Mutations in a minibinder designed against PhnG

The target was PhnG, a protein of the phosphonate C-P lyase system of Pseudomonadota.

Target sequence: MDLSQNEAARKHWISMLSQALPEELETAFEALAESPDYRWLRPAESGLAMVRARAGGTGQRFNLGETTMTRASILLGDTAGHGYLIGRNKRHAELAAVFDALLQQPSLQSKLLESVIQPIAERLHSNKKQQSQETDKTRVEFFTMVRGESD

Starting binder sequence: STGSLEFYMRGDGDEDPGTREPIFDFISDNMKLFAILRLDEDGDYTVLSASLEVNGTETDLDPENFEVEPDEDGYLTLTYTVPYEELVALLNQ

Predicted complex (target, then binder):
Amino acid sequence: MDLSQNEAARKHWISMLSQALPEELETAFEALAESPDYRWLRPAESGLAMVRARAGGTGQRFNLGETTMTRASILLGDTAGHGYLIGRNKRHAELAAVFDALLQQPSLQSKLLESVIQPIAERLHSNKKQQSQETDKTRVEFFTMVRGESD
Amino acid sequence: STGSLEFYMRGDGDEDPGTREPIFDFISDNMKLFAILRLDEDGDYTVLSASLEVNGTETDLDPENFEVEPDEDGYLTLTYTVPYEELVALLNQ
């Protein structure tokens, strides 16, 4: 498989797993023919995530966002899996990491893309336009403030 | 003049540097950063690829414009620095 195509596919399923409903991942996990044998690389942990912007090289820093994120990393054989999500659901992060690792296995990839990832993507598609409109409104107010103070 | 974006969150470094790249994924109300990093044998992180989604519009970010700074608690600061006008255009999507 082409390395750049593999990276794009993985970006997609990591994003879908992070936005899954917890029950979608639990159901998929219980449906696996065998329980995967994985170990922790990084136990599930909730922590701060922040983004700031700084204008003019020496200008004031503005918080663009901060949230609680939960992340987990596991090792399945030699394959690392990573899970990220907003909020504090540690089991969700664990399962996201497990499915990231499983999806990297060629023998399981097509099956899990169809049975796990595609349904999540379809559910999220209909919600995306409303989220985008709310985000645009907030963004405009921030940029006006930053530019005015720089000049 | 320049501007920068600083993304701060817990890293998920690989125990086997140079061959496995940690994924760095940040999500907020209006931004999503996805970056692939490499942890080298000296303990330094390098960004291999990155993309930023702002208001549903995705832009590839040049890895050469990033600096990565780990702290002792396993958190990473990824700092993306570009000319100010480019930063404003990126954030106004």
């Amino acid at each position: 498989m082409d390395l750049s195509q593999n990276e794009a596919a993985r970006k997609h399923w990591i994003s879908m797993l992070s936005q899954a409903l917890p029950e979608e991942l639990e159901t998929a996990f219980e449906a696996l023919a065998e329980s995967p044998d994985y170990r922790w690389l990084r136990p599930a942990e909730s922590g701060l995530a922040m983004v700031r912007a700084r204008a003019g090289g020496t200008g004031q820093r503005f918080n663009l966002g901060e949230t609680t994120m939960t992340r987990a990393s596991i090792l399945l054989g030699d394959t690392a899996g990573h899970g990220y999500l907003i909020g504090r659901n540690k089991r969700h992060a664990e399962l996201a990491a497990v499915f990231d690792a499983l999806l990297q296995q060629p023998s399981l990839q097509s099956k899990l893309l169809e049975s796990v990832i595609q349904p999540i993507a379809e559910r999220l598609h209909s919600n995306k336009k409303q989220q985008s409109q709310e985000t645009d409104k907030t963004r405009v107010e921030f940029f006006t403030m930053v530019r005015g103070e720089s000049d | 003049s320049t501007g920068s974006l600083e993304f701060y969150m817990r890293g998920d470094g690989d125990e086997d540097p140079g061959t496995r790249e940690p994924i760095f994924d940040f999500i907020s109300d209006n931004m999503k950063l996805f970056a692939i990093l490499r942890l080298d044998e000296d303990g330094d992180y390098t960004v291999l690829s990155a993309s930023l989604e702002v208001n549903g519009t995705e832009t590839d970010l040049d890895p050469e414009n990033f600096e990565v700074e780990p702290d002792e608690d396993g958190y990473l600061t990824l700092t993306y620095t570009v000319p100010y006008e480019e930063l404003v255009a990126l954030l106004n999507q």

All structures and binding effects described here were computed, and none was measured.

The first round changed F to P at position 26 of the binder, and the variant was predicted to bind far worse than the starting design. F26, in the second strand, had rested against target A49, M50 and V51, whereas the variant could not be placed reliably on the target. Proline lacks both the aromatic ring and a backbone NH, so it probably harmed the packing and the strand together.

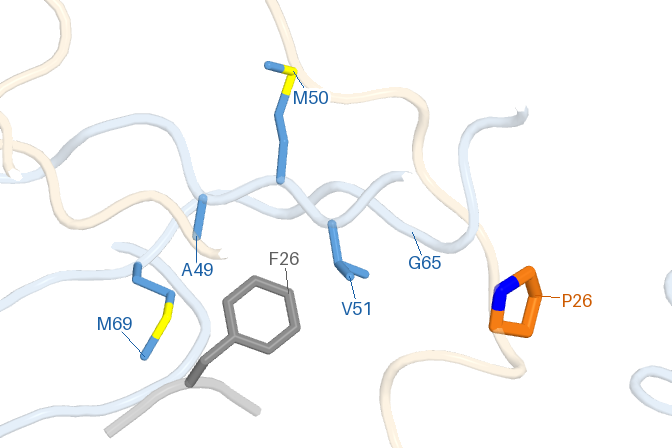
F to P at position 26, laid onto the earlier pose near target A49, M50 and V51, with the old side chain gray, the new one orange and target residues blue. Dashes in these pictures mark polar contacts in a single prediction; some don't hold up in repeat predictions, and the text doesn't count them.

The second round combined G to P at position 11 with D to W at position 12, leaving predicted binding about the same. In this loop, P11 gained a backbone hydrogen bond to target R71. W12 gave up the aspartate's salt bridge to R71 and hydrogen bond to H82, but lay against both, along with target R10, I14 and Y84. The larger contact surface may simply have offset the lost polar bonds.

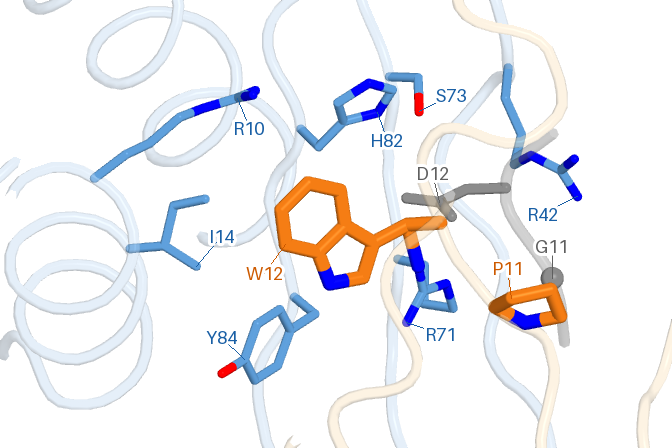
G to P at position 11 and D to W at position 12, with target R10, I14, R71, H82 and Y84.

With E to L at position 6 and R to I at position 10, the next variant was predicted to bind far worse. No dependable complex emerged. These first-strand residues had formed salt bridges, E6 with target R61 and binder R10 with target E45. Hydrophobic replacements cannot supply such pairs, although the separate cost of each remained unknown.

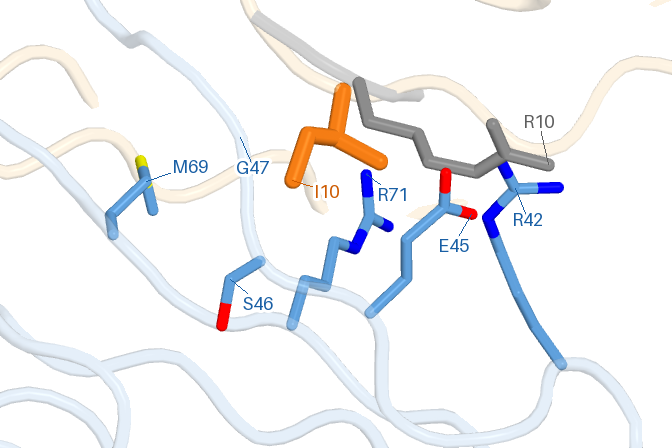
R to I at position 10, with target R42, E45 and R71.

Round four changed S to T at position 4 and P to F at position 22. The pair was predicted to bind better and was carried forward. T4 kept the backbone hydrogen bond to target R54, F22 only grazed target H82 and Y84, and binder S49 gained a hydrogen bond to target E7. These modest differences explained little, though both new residues generally suit strands better than those they replaced.

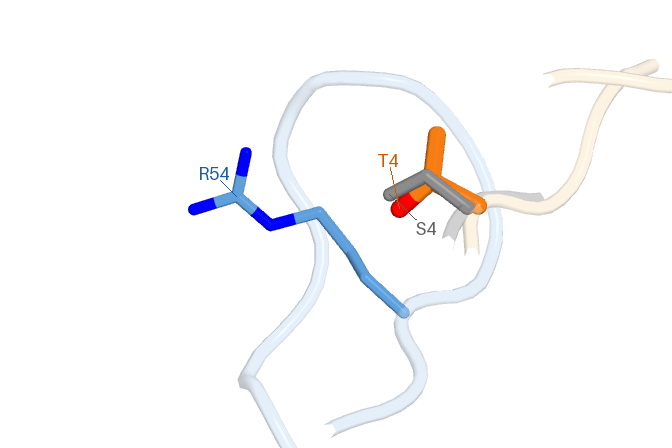
S to T at position 4, beside target R54.

Changing T to N at position 4 and L to I at position 91 gave a variant predicted to bind worse than the best design so far. N4 still paired with target R54. In the binder's helix, residue 91 left target L64 for F142 and made a backbone hydrogen bond to R139. Either that shift or asparagine's weaker preference for strands could have been responsible.

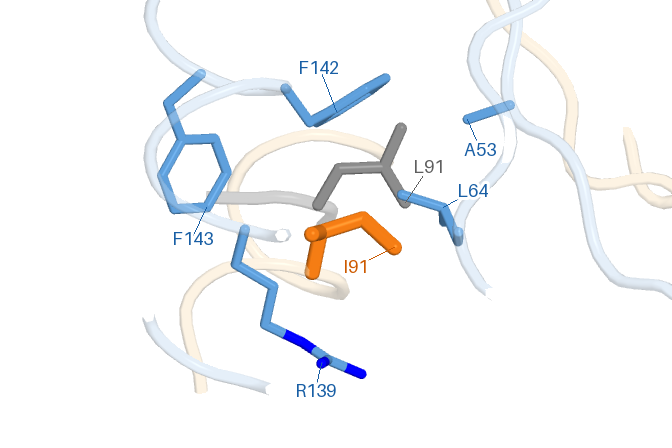
L to I at position 91, with target L64, R139 and F142.

Round six changed D to Y at position 25, and the design was predicted to bind far better, becoming the best design so far. In the second strand, the aspartate had contacted only target Y84. The tyrosine kept that contact, reached I14 and S15 on a target helix, and hydrogen-bonded to S15, while binder I27 also settled against target Y84. A large ring with a polar group apparently suited this partly hydrophobic, partly polar patch, outweighing losses that included the salt bridge from binder R10 to target E45.

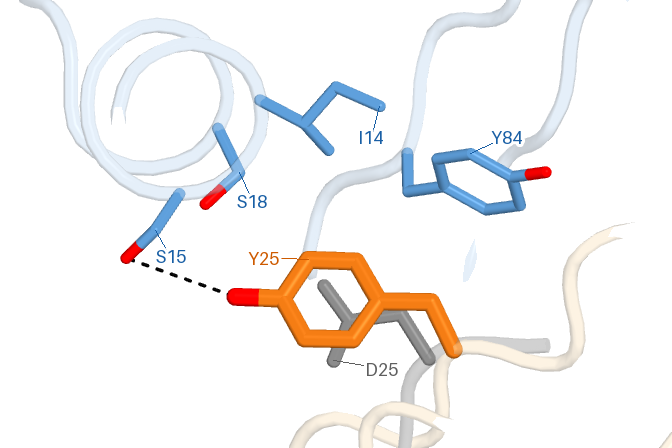
D to Y at position 25, with target I14, S15 and Y84.

A single mutation, S to I at position 28, was next predicted to bind worse. The loop serine had only brushed target T67 and I86, whereas isoleucine pressed against M50, V51, G65, E66 and T67. Binder I27 meanwhile lost its packing with target M69 and Y84, suggesting that the added bulk unsettled a useful neighbour.

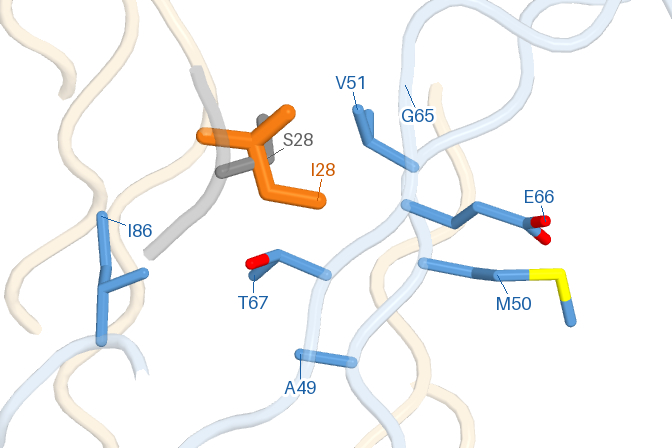
S to I at position 28, with target M50, V51, G65, E66 and T67.

The eighth round, S to G at position 51, also gave a design predicted to bind worse. Serine in the fourth strand had hydrogen-bonded to target K11, which glycine scarcely reached. Losing the hydroxyl, and perhaps loosening the strand, offered a plausible explanation.

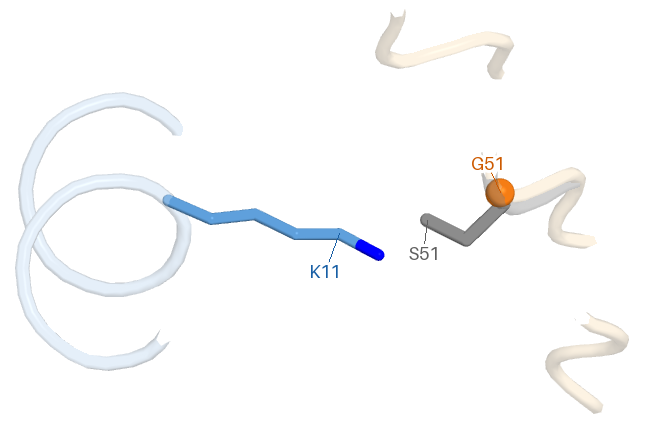
S to G at position 51, beside target K11.

When I to P at position 23 accompanied S to I at position 28, predicted binding was about level with the best design so far. I23 had contacted only target Y84; P23 added target R10, I14 and H82 and a backbone hydrogen bond to Y84. I28 sat much as in round seven. Since it had been unfavorable alone, the proline seemed to compensate, but the pair was not retained.

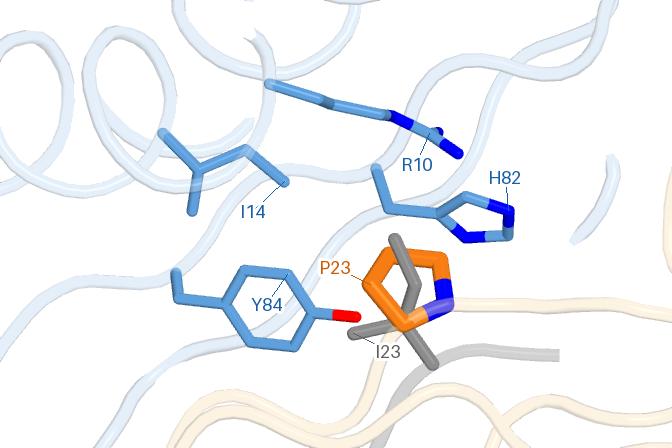
I to P at position 23, with target R10, I14, H82 and Y84.

Round ten paired Y to W at position 8 with F to I at position 34, and the result was predicted to bind far worse. W8 preserved the contacts with target M50 and added L48, while I34 still met target K11 and I14. Binder I27 lost contact with target Y84, and binder S49 its bond to target E7. The smaller residue at 34 may have covered the target helix less well, but the contacts did not explain so large a decline.

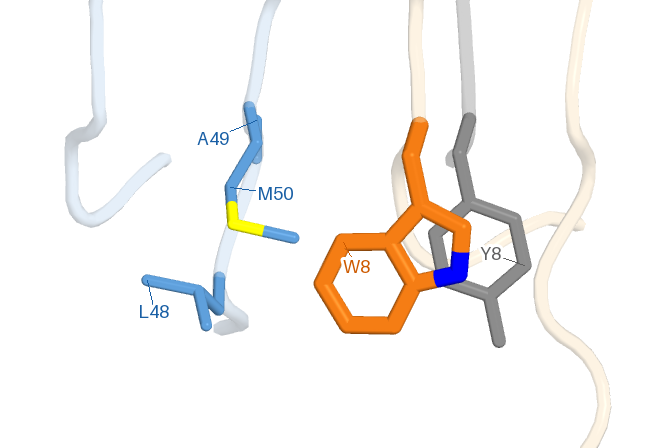
Y to W at position 8, with target L48, A49 and M50.

The variant with F to I at position 24 was predicted to bind worse. F24 had made no lasting contact with the target, and I24 barely reached target Y84. Binder M9 lost its packing on target M69, so the effect was probably indirect, perhaps through the ring's support of the binder's own fold.

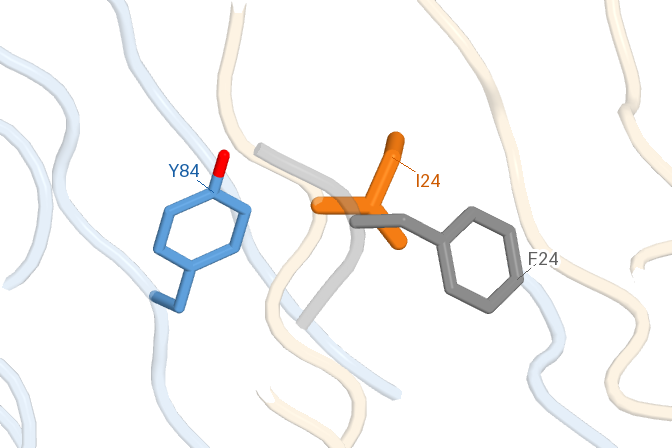
F to I at position 24, near target Y84.

In round twelve, Y to E at position 25 and F to L at position 26 yielded a design predicted to bind far worse. E25 retained only target Y84, losing I14 and S15 and thus resembling the original aspartate. L26 kept target A49 and V51 but exchanged M50 for M69. The decline fitted the value of Y25 seen in round six, although L26 may have contributed.

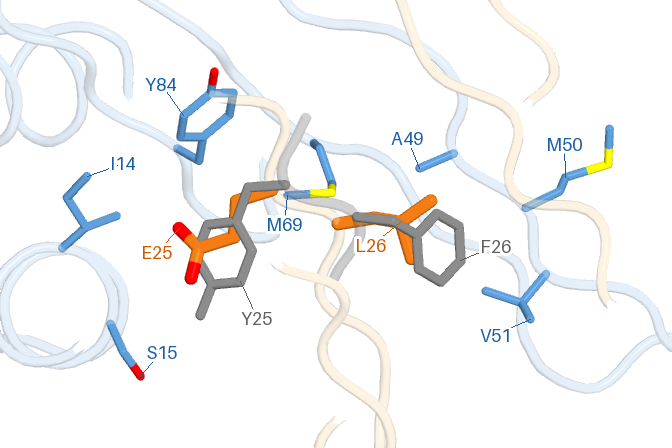
Y to E at position 25 and F to L at position 26, with target I14, S15, A49, M50, V51, M69 and Y84.

Changing Y to R at position 8 made little difference to predicted binding. Arginine lost the side-chain packing on target M50 but kept the backbone hydrogen bond, and binder R10 regained its salt bridge with target E45. Strand pairing here appeared to matter more than the ring.

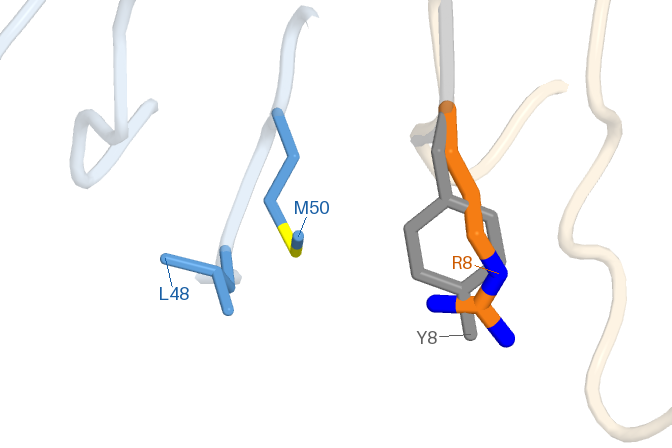
Y to R at position 8, with target L48 and M50.

Round fourteen introduced T to N at position 2 and E to K at position 58, again with essentially no predicted change in binding. N2 maintained the backbone bond to target G56. The charge reversal in the fifth strand removed a salt bridge to target K11, which therefore seemed dispensable.

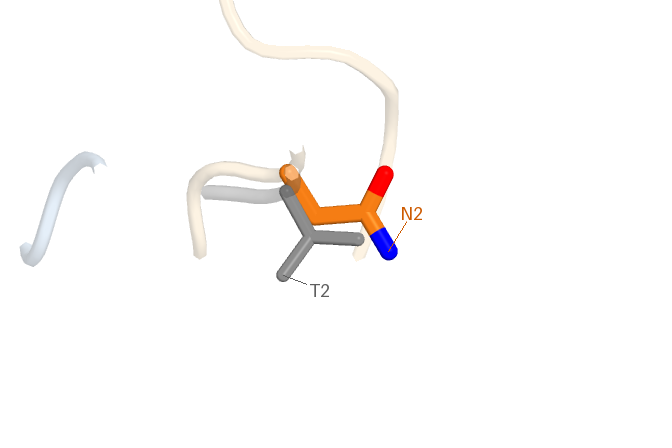
T to N at position 2, with no target residue close enough to be drawn.

Together, G to Q at position 3 and F to Y at position 7 were predicted to make the design bind far worse. Q3 reached target A55, where glycine had only skirted R54 and G56, and Y7 stayed on target V51. However, binder L5 lost target A53, and binder M9 lost target A49 and M69. Either the new side chain or the added hydroxyl may have disturbed the seating of the first strand.

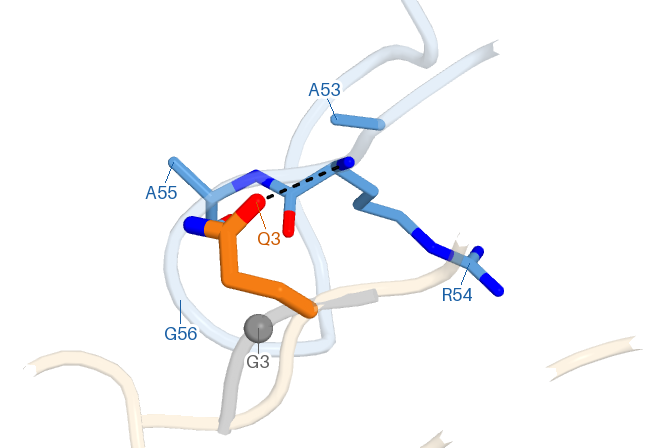
G to Q at position 3, with target A53, R54, A55 and G56.

The combination of S to N at position 28 and V to W at position 54 was predicted to bind worse. N28 made only glancing contacts around target T67, while W54, in the fourth strand, reached target R139 where valine had no steady partner. The contacts revealed no clear cause.

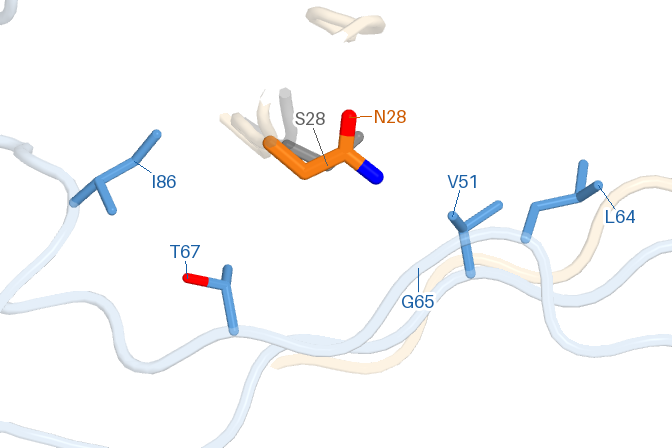
S to N at position 28, with target V51, L64, G65, T67 and I86.

Round seventeen changed I to R at position 27, and this variant was predicted to bind worse. Isoleucine had nestled against target M69, Y84 and I86, with a backbone hydrogen bond to T67. Arginine kept only I86 of these, reaching instead to target Q19 and hydrogen-bonding to S18. The new polar bonds apparently did not repay the lost hydrophobic packing and backbone bond.

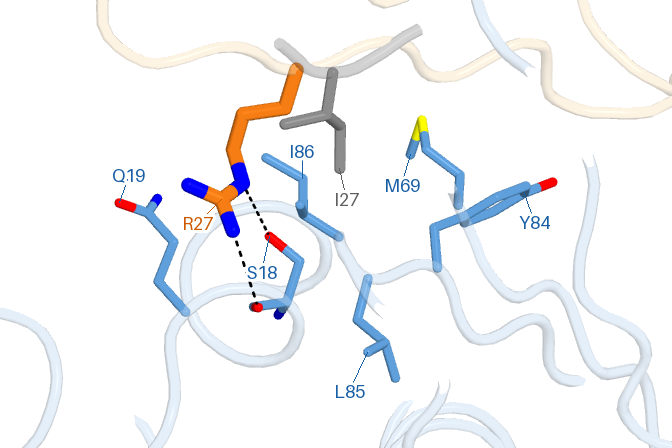
I to R at position 27, with target S18, Q19, M69, Y84 and I86.

The best design overall was that of round six, carrying S to T at position 4, P to F at position 22 and D to Y at position 25. It had a confidently modelled interface and was predicted to bind far better than the starting design.

Final binder sequence: STGTLEFYMRGDGDEDPGTREFIFYFISDNMKLFAILRLDEDGDYTVLSASLEVNGTETDLDPENFEVEPDEDGYLTLTYTVPYEELVALLNQ

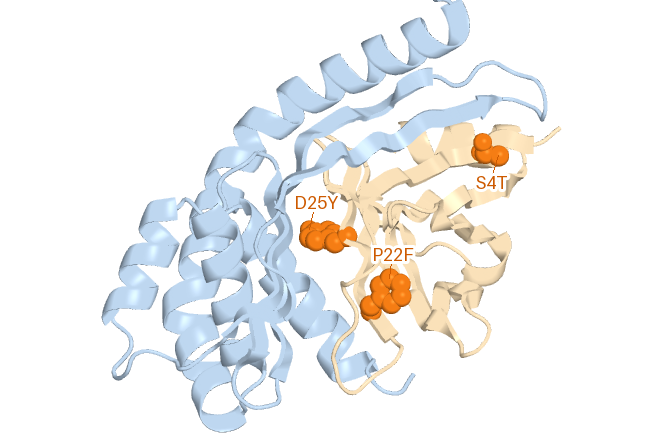
The final complex, with the target pale blue, the binder pale orange and the side chains that differ from the start as orange spheres.

The predictions favored a binder whose first strand paired through the backbone at positions 2, 4, 6 and 8 with target G56, R54, R52 and M50. Side chains at 2 and 8 had some latitude, while L5, F7 and M9 supplied hydrophobic packing and E6 met target arginines. The second strand did best with tyrosine at 25 against target I14, S15 and Y84, phenylalanine at 26 over target A49 to V51, and a hydrophobic residue at 27 against target M69, Y84 and I86. Keeping binder F24, a small residue at 28 and the S51 hydroxyl near target K11 was also favored.

The predictions argued against proline at 26, an acidic residue at 25 and arginine at 27. They also disfavored three paired changes whose members were not separated: removing the charges at 6 and 10, enlarging 3 and 7, and enlarging 8 while shrinking 34. Additional contacts alone did not ensure better predicted binding, particularly when neighbouring residues lost their packing.